Student: The target is a KaiC-like domain-containing protein from Methanomicrobiales.

Target sequence: MGIADSEGSSIYLYISDPSRMKQMNLNIVNDLVRKNTSCIIVTTNIPSSILANLYRKEGIVMEKIHFIDAITKYSLGSAPADQENTTFTSNPGNLTELGIAITEALKKRKEEDTALIFDSISTLLIYLSSPNISKFIHFLSNKIRLLDLKGVYLSAAKGLDPLLLTQISSIVDEVVETPKE

Starting minibinder: NEEQEELEKKLSPKEKEALKKLREIAKKSKNADEAFLNFIEEVIDVIPSTKFDEVMFMELKKLQ

Predicted complex (target, then binder):
């Protein structure tokens, strides 16, 4: 998991067994923050409050973390008023709100070494068609490269449309599959 | 509004043309997501500017 160590690569697709997705998120973010990279965590999967607790328990420097949380309002009907460093959007299917939130977060960090972590492509499929996900990921990837940032798209191994997987694989620089062992 | 107008003045000719296309698509669209997805399908590889993204999202926000 040497994302911060990769030369010439800027965007990765990480694929794991569904049961290991949370640990994959944690490992990637921990590695990046330990190397002084700021992380924007876009979550359509796990509420940001849960990820924040996980990161704190691991000792991650939370000042390096900004969440864009598209699932909490949808799942719980409301969002905490006092959660720091978090932007809440209304639901995981609202790509315009997500694009707005991402663009604003990137603008604030244009002078920093920054990675965007998207958790996850596989949970987006619950709400959006494969073609629409592909279009959005292509748009996002172009912006990450334009800004010379790092990007990580997370996905579960099962449930991906093979065509979507092929399209995203052709967009990213590297595909990393985590062994099931 | 005045902030959007100032940003628009800084757009390149190619970006101004893309904004016109966005406005045409938005008039035909029922919501912001339809406009966004149709627009990026047409122009995804030709707009290399985060400044344009700001203007694009300001325009799309009018549809929400």
């Amino acid at each position: 998991m040497g994302i911060a160590d990769s030369e010439g690569s800027s965007i990765y697709l990480y694929i794991s067994d569904p049961s290991r997705m949370k640990q994959m998120n944690l490992n990637i973010v921990n590695d990046l923050v330990r190397k002084n990279t700021s992380c924007i965590i876009v979550t359509t999967n796990i509420p940001s409050s849960i990820l924040a607790n996980l990161y704190r328990k691991e000792g991650i420097v939370m000042e390096k973390i900004h969440f864009i949380d598209a699932i909490t309002k949808y799942s719980l009907g409301s969002a905490p008023a006092d959660q720091e460093n978090t932007t809440f959007t209304s639901n995981p299917g609202n790509l315009t709100e997500l694009g707005i939130a991402i663009t604003e977060a990137l603008k604030k960090r244009k002078e920093e070494d920054t990675a965007l972590i998207f958790d996850s492509i596989s949970t987006l499929l619950i709400y959006l068609s494969s073609p629409n996900i592909s279009k959005f990921i292509h748009f996002l990837s172009n912006k990450i490269r334009l800004l010379d940032l790092k990007g990580v798209y997370l996905s579960a191994a099962k449930g991906l449309d093979p065509l979507l997987l092929t399209q995203i694989s052709s967009i990213v620089d590297e595909v990393v599959e985590t062994p099931k062992e | 509004n005045e902030e959007q107008e100032e940003l628009e003045k800084k757009l390149s000719p190619k970006e101004k043309e893309a904004l016109k296309k966005l406005r045409e698509i938005a008039k035909k669209s029922k919501n912001a997501d339809e406009a966004f997805l149709n627009f990026i399908e047409e122009v995804i590889d030709v707009i290399p500017s985060t400044k344009f993204d700001e203007v694009m999202f300001m325009e799309l926000k009018k549809l929400q």

Tutor: All structures and binding outcomes here are computed predictions, not measurements.

Student: The first trial is A32Q+D45S+D53Y+Q64K. What do the original residues touch?

Tutor: Binder Ala32 packs against and hydrogen-bonds to target Thr96, while Asp53 meets target Phe139 and forms a salt bridge with Lys143. Asp45 and Gln64 make little contact. The variant ranks far lower, with no reliable pose. Crowding at Ala32 or losing the bridge could be responsible.

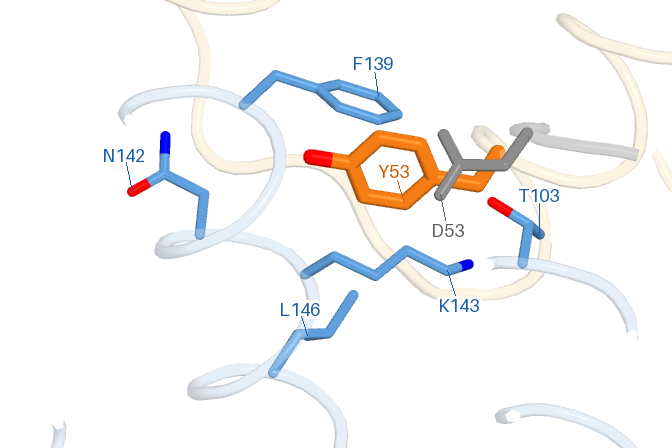
D53Y near target Phe139 and Lys143, with the old side chain gray, the new one orange and target residues blue. Each close-up shows one of several predicted models, with close polar atoms joined by dashes; the discussion ignores those that don't recur across predictions.

Student: What about D33Y+T50V+F57T+Q64Y?

Tutor: Binder Asp33 hydrogen-bonds to target Thr96, Thr50 touches Leu147, and Phe57 covers Gly99, Ile100, Thr103 and Phe139; Gln64 only grazes the target. Predicted binding is much weaker, and the placement is uncertain. Losing both hydrogen bonds and a broad aromatic contact may explain it.

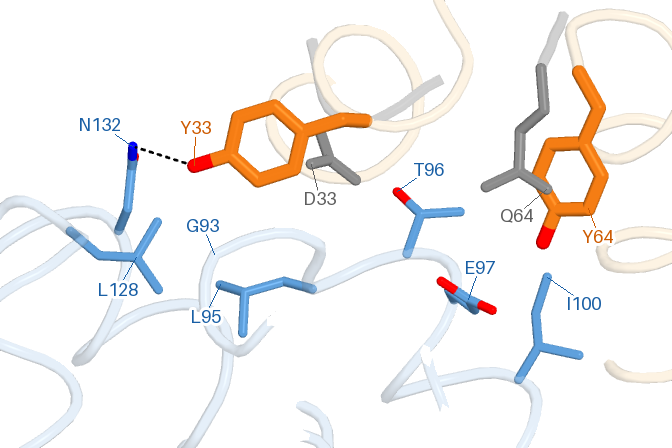
D33Y and Q64Y with target Leu95, Thr96, Glu97 and Ile100.

Student: In helix 3, binder Leu37 rests on target Leu95 and Asn132. What does L37K do?

Tutor: It alone ranks far lower, leaving no dependable pose. A charge probably suits Leu95 poorly, and target Lys135 nearby may repel it.

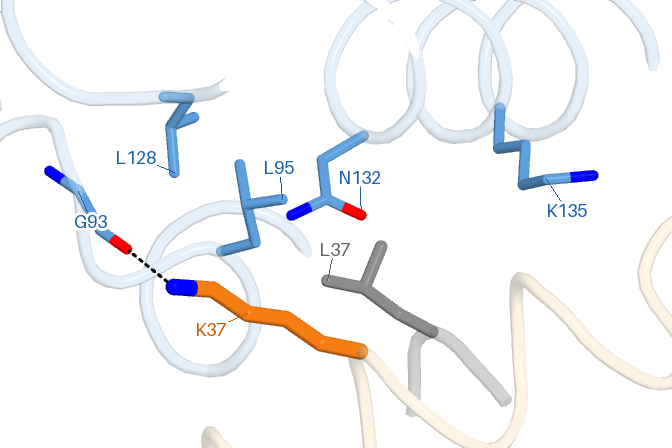
L37K near target Leu95, Asn132 and Lys135.

Student: And D33Y+F36R+L37I+F57Y?

Tutor: Besides the Asp33, Leu37 and Phe57 contacts, this alters binder Phe36, which sits against target Leu95, Phe136 and Phe139. A much weaker binder is expected, with no settled position. Arginine seems ill suited to that hydrophobic patch, though its effect isn't isolated.

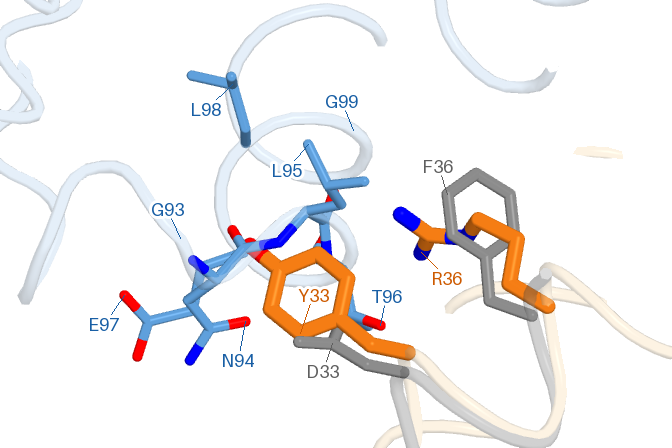
D33Y and F36R, overlaid on the earlier design's pose, near target Asn94, Leu95 and Thr96.

Student: How does F36I+I40L+S49Q+D53W fare?

Tutor: Binder Ile40 lies against target Lys135 and Phe139, and Ser49 brushes Lys143 and Leu146; Phe36 and Asp53 supply the packing and bridge already described. This ranks far below the incumbent, without a trustworthy pose. Losing the ring or the acid could matter, but the mutations can't be separated.

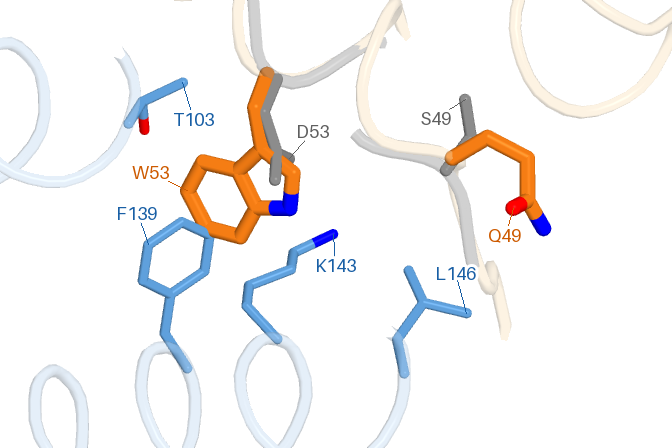
D53W and S49Q, overlaid on the earlier design's pose, near target Phe139, Lys143 and Leu146.

Student: Binder Ile40 touches a lysine as well as a phenylalanine. What happens with I40E?

Tutor: Predicted binding weakens. Glu40 keeps target Phe139 but loses Lys135, forming no salt bridge. Binder Asp33 and Gln64 gain contacts with target Leu95 and Asn94, respectively, without compensating. The site apparently prefers hydrophobic packing.

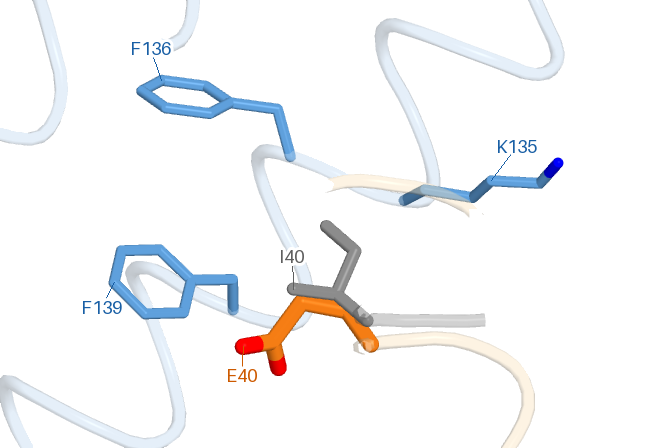
I40E beside target Lys135, Phe136 and Phe139.

Student: Next is A32P+L37M+T50D+D53E, replacing the binder residues on target Thr96, Leu95, Leu147 and Lys143, respectively.

Tutor: It ranks much lower and cannot be placed reliably. Proline might disturb the backbone hydrogen bond to Thr96, and aspartate is an unlikely partner for Leu147, but neither is tested alone.

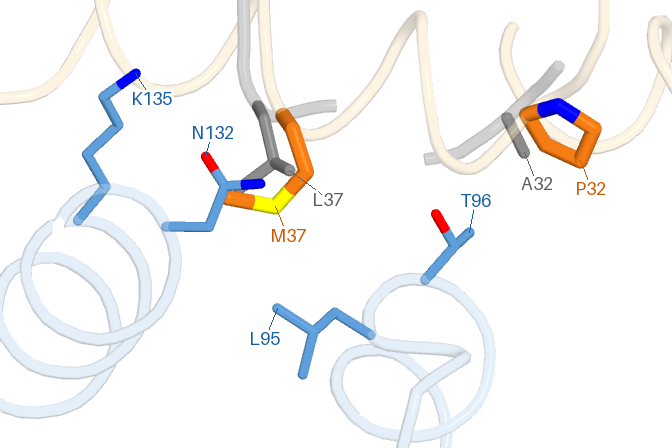
L37M and A32P near target Leu95, Thr96 and Asn132.

Student: Binder Glu41, in helix 3, forms a salt bridge with target Lys135. What about E41K?

Tutor: Expect a weaker binder. Lys41 puts a positive charge beside Lys135, so repulsion probably replaces attraction. Binder Phe57 gains contact with target Thr96, while Asp33 loses a backbone hydrogen bond to it. The starting design remains the incumbent.

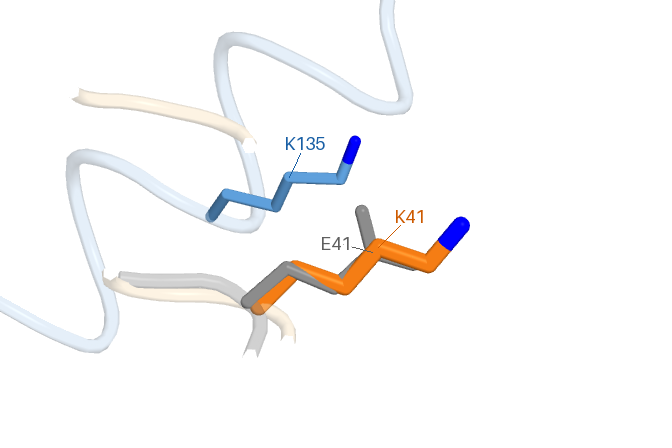
E41K beside target Lys135.

Student: Binder Pro48 sits in a loop, just grazing target Leu146. How does P48L do?

Tutor: It ranks higher and becomes the incumbent. Leu48 makes a backbone hydrogen bond to target Lys143. Removing proline's ring may let the loop adjust, so the benefit needn't come from leucine's side chain.

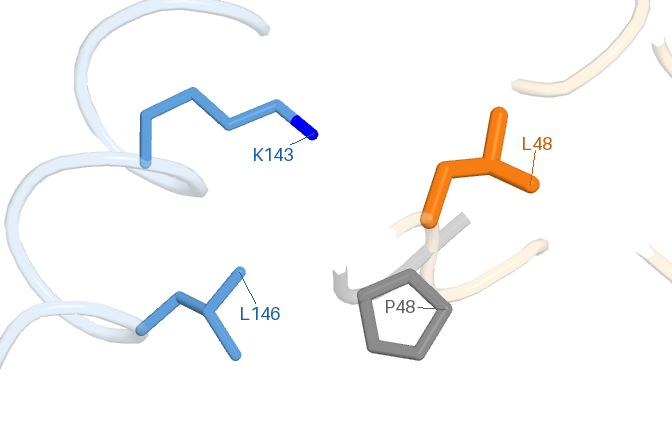
P48L near target Lys143 and Leu146.

Student: And V43T? Binder Val43, in helix 3, has no persistent target contact.

Tutor: Predicted binding is stronger, so this is carried forward with Leu48. Thr43 has no steady contact either, leaving the gain unexplained.

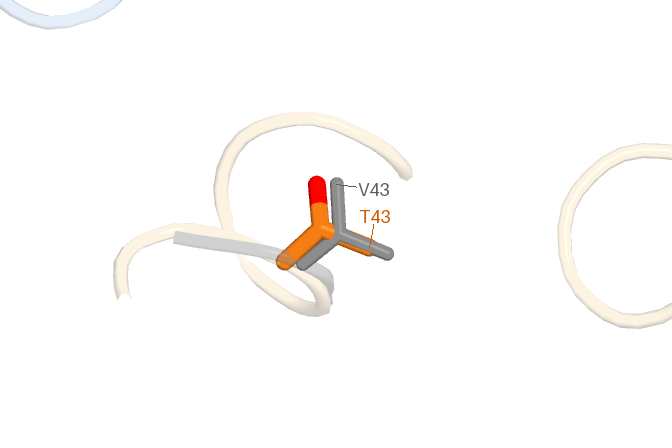
V43T, with no target residue close enough to draw.

Student: What if E41L replaces the binder glutamate that pairs with target Lys135?

Tutor: That ranks below the incumbent. Leu41 still packs against Lys135 and binder Asp33 gains contact with target Leu95, but the bridge is gone. Since both lysine and leucine fall short, the negative charge itself seems valuable.

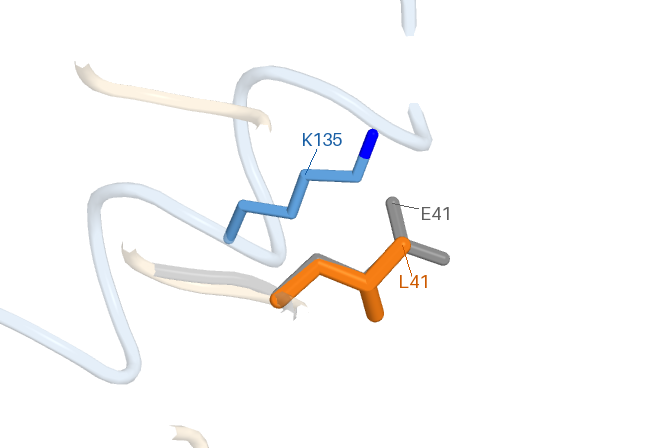
E41L beside target Lys135.

Student: What does V46E do, at a binder loop position with no lasting target contact?

Tutor: The ranking is essentially unchanged, and the incumbent keeps valine. Glu46 finds no regular partner, which probably explains the indifference.

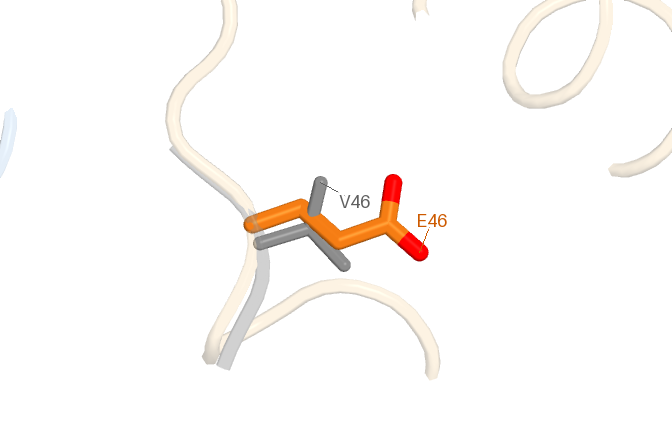
V46E, with no target residue within drawing range.

Student: Then F36A+L37A+L48P+T50G?

Tutor: Binder Phe36 and Leu37 share target Leu95, with Phe36 also reaching Thr96, Phe136 and Phe139. Leu48 hydrogen-bonds to target Lys143, and Thr50 touches Leu147. Predicted binding is far weaker, with no convincing pose. The smaller side chains likely strip away packing, and proline's return undoes an earlier gain.

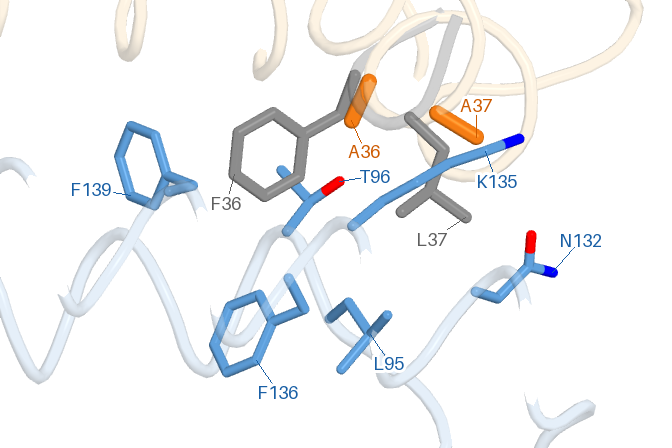
F36A and L37A, overlaid on the earlier design's pose, near target Leu95, Phe136 and Phe139.

Student: How about L37F+E41D+E54K+F57L?

Tutor: Binder Leu37 meets target Leu95, Glu41 pairs with Lys135, Glu54 pairs with Lys107, and Phe57 spans the surface around Ile100. The variant ranks far lower, and its pose is unresolved. Reversing the charge facing Lys107 is a plausible cause, as is reshaping the hydrophobic contacts.

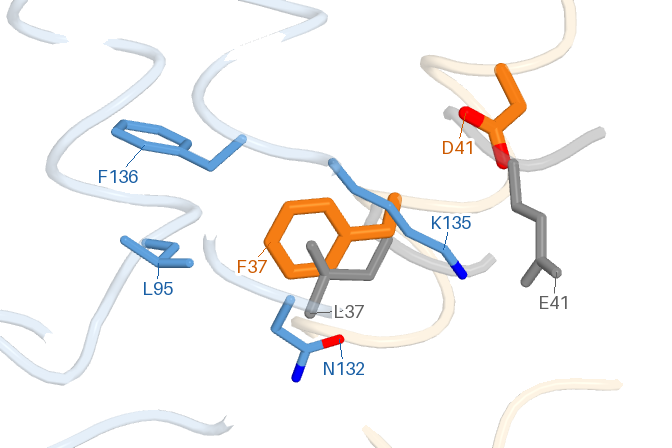
L37F and E41D near target Leu95, Asn132 and Lys135.

Student: And N1S+S29A+I40L+E54D?

Tutor: Binder Asn1 and Ser29 have no stable target contacts; Ile40 lies on target Lys135 and Phe139, and Glu54 bridges to Lys107. This is expected to be a stronger binder and becomes the incumbent. Leu40 and Asp54 preserve that packing and bridge, Ser1 and Ala29 stay clear, and binder Thr50 and Asp53 pick up packing on target Lys107 and Phe139, respectively. The fit may be snugger, but no single mutation earns the credit. I40L also appeared in a variant that ranked far lower, so its companions evidently matter.

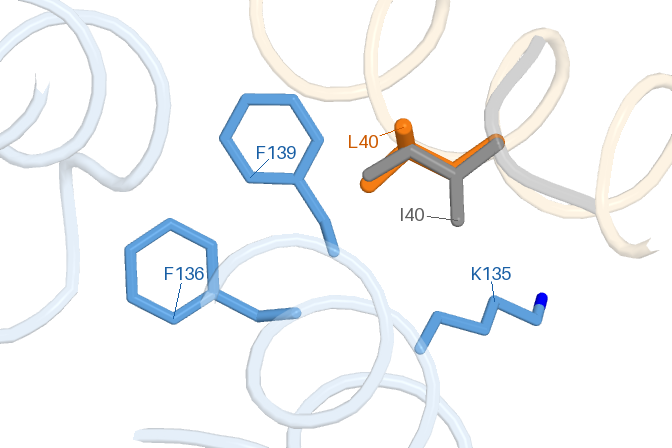
I40L beside target Lys135, Phe136 and Phe139.

Student: Which design is best overall?

Tutor: This one, carrying N1S+S29A+I40L+V43T+P48L+E54D. It ranks far above the start, with a confidently predicted interface.

Final sequence: SEEQEELEKKLSPKEKEALKKLREIAKKAKNADEAFLNFLEETIDVILSTKFDDVMFMELKKLQ

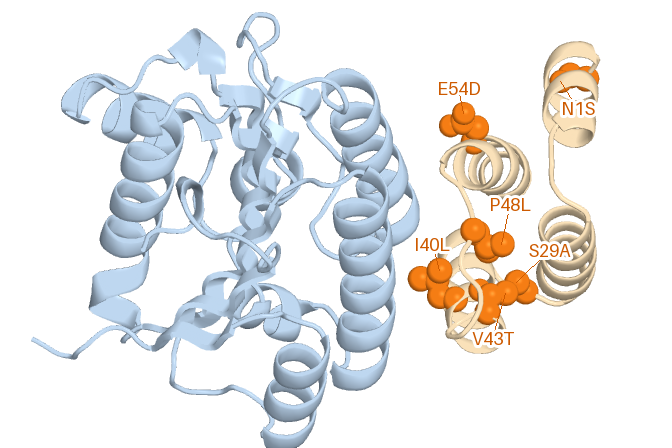
The final complex, with the target pale blue, the binder pale orange and side chains that differ from the start as orange spheres.

Student: What does this target want from a binder?

Tutor: The predictions favor a hydrophobic center from helices 3 and 4: binder Phe36, Leu37, Leu40, Met56 and Phe57 cover target Leu95, Ile100, Phe136 and Phe139. Around it, they favor acids at binder positions 41, 53 and 54, facing target Lys135, Lys143 and Lys107. Binder Ala32 and Asp33 hydrogen-bond to target Thr96, Leu48 is preferred over proline in the loop, and Thr43 helps for unclear reasons.

Single mutations argue against lysine at binder position 37, glutamate at 40 and losing the acid at 41. Replacing either phenylalanine, or the residues at 32, 33 and 53, also looks risky, though that evidence comes only from combined mutations.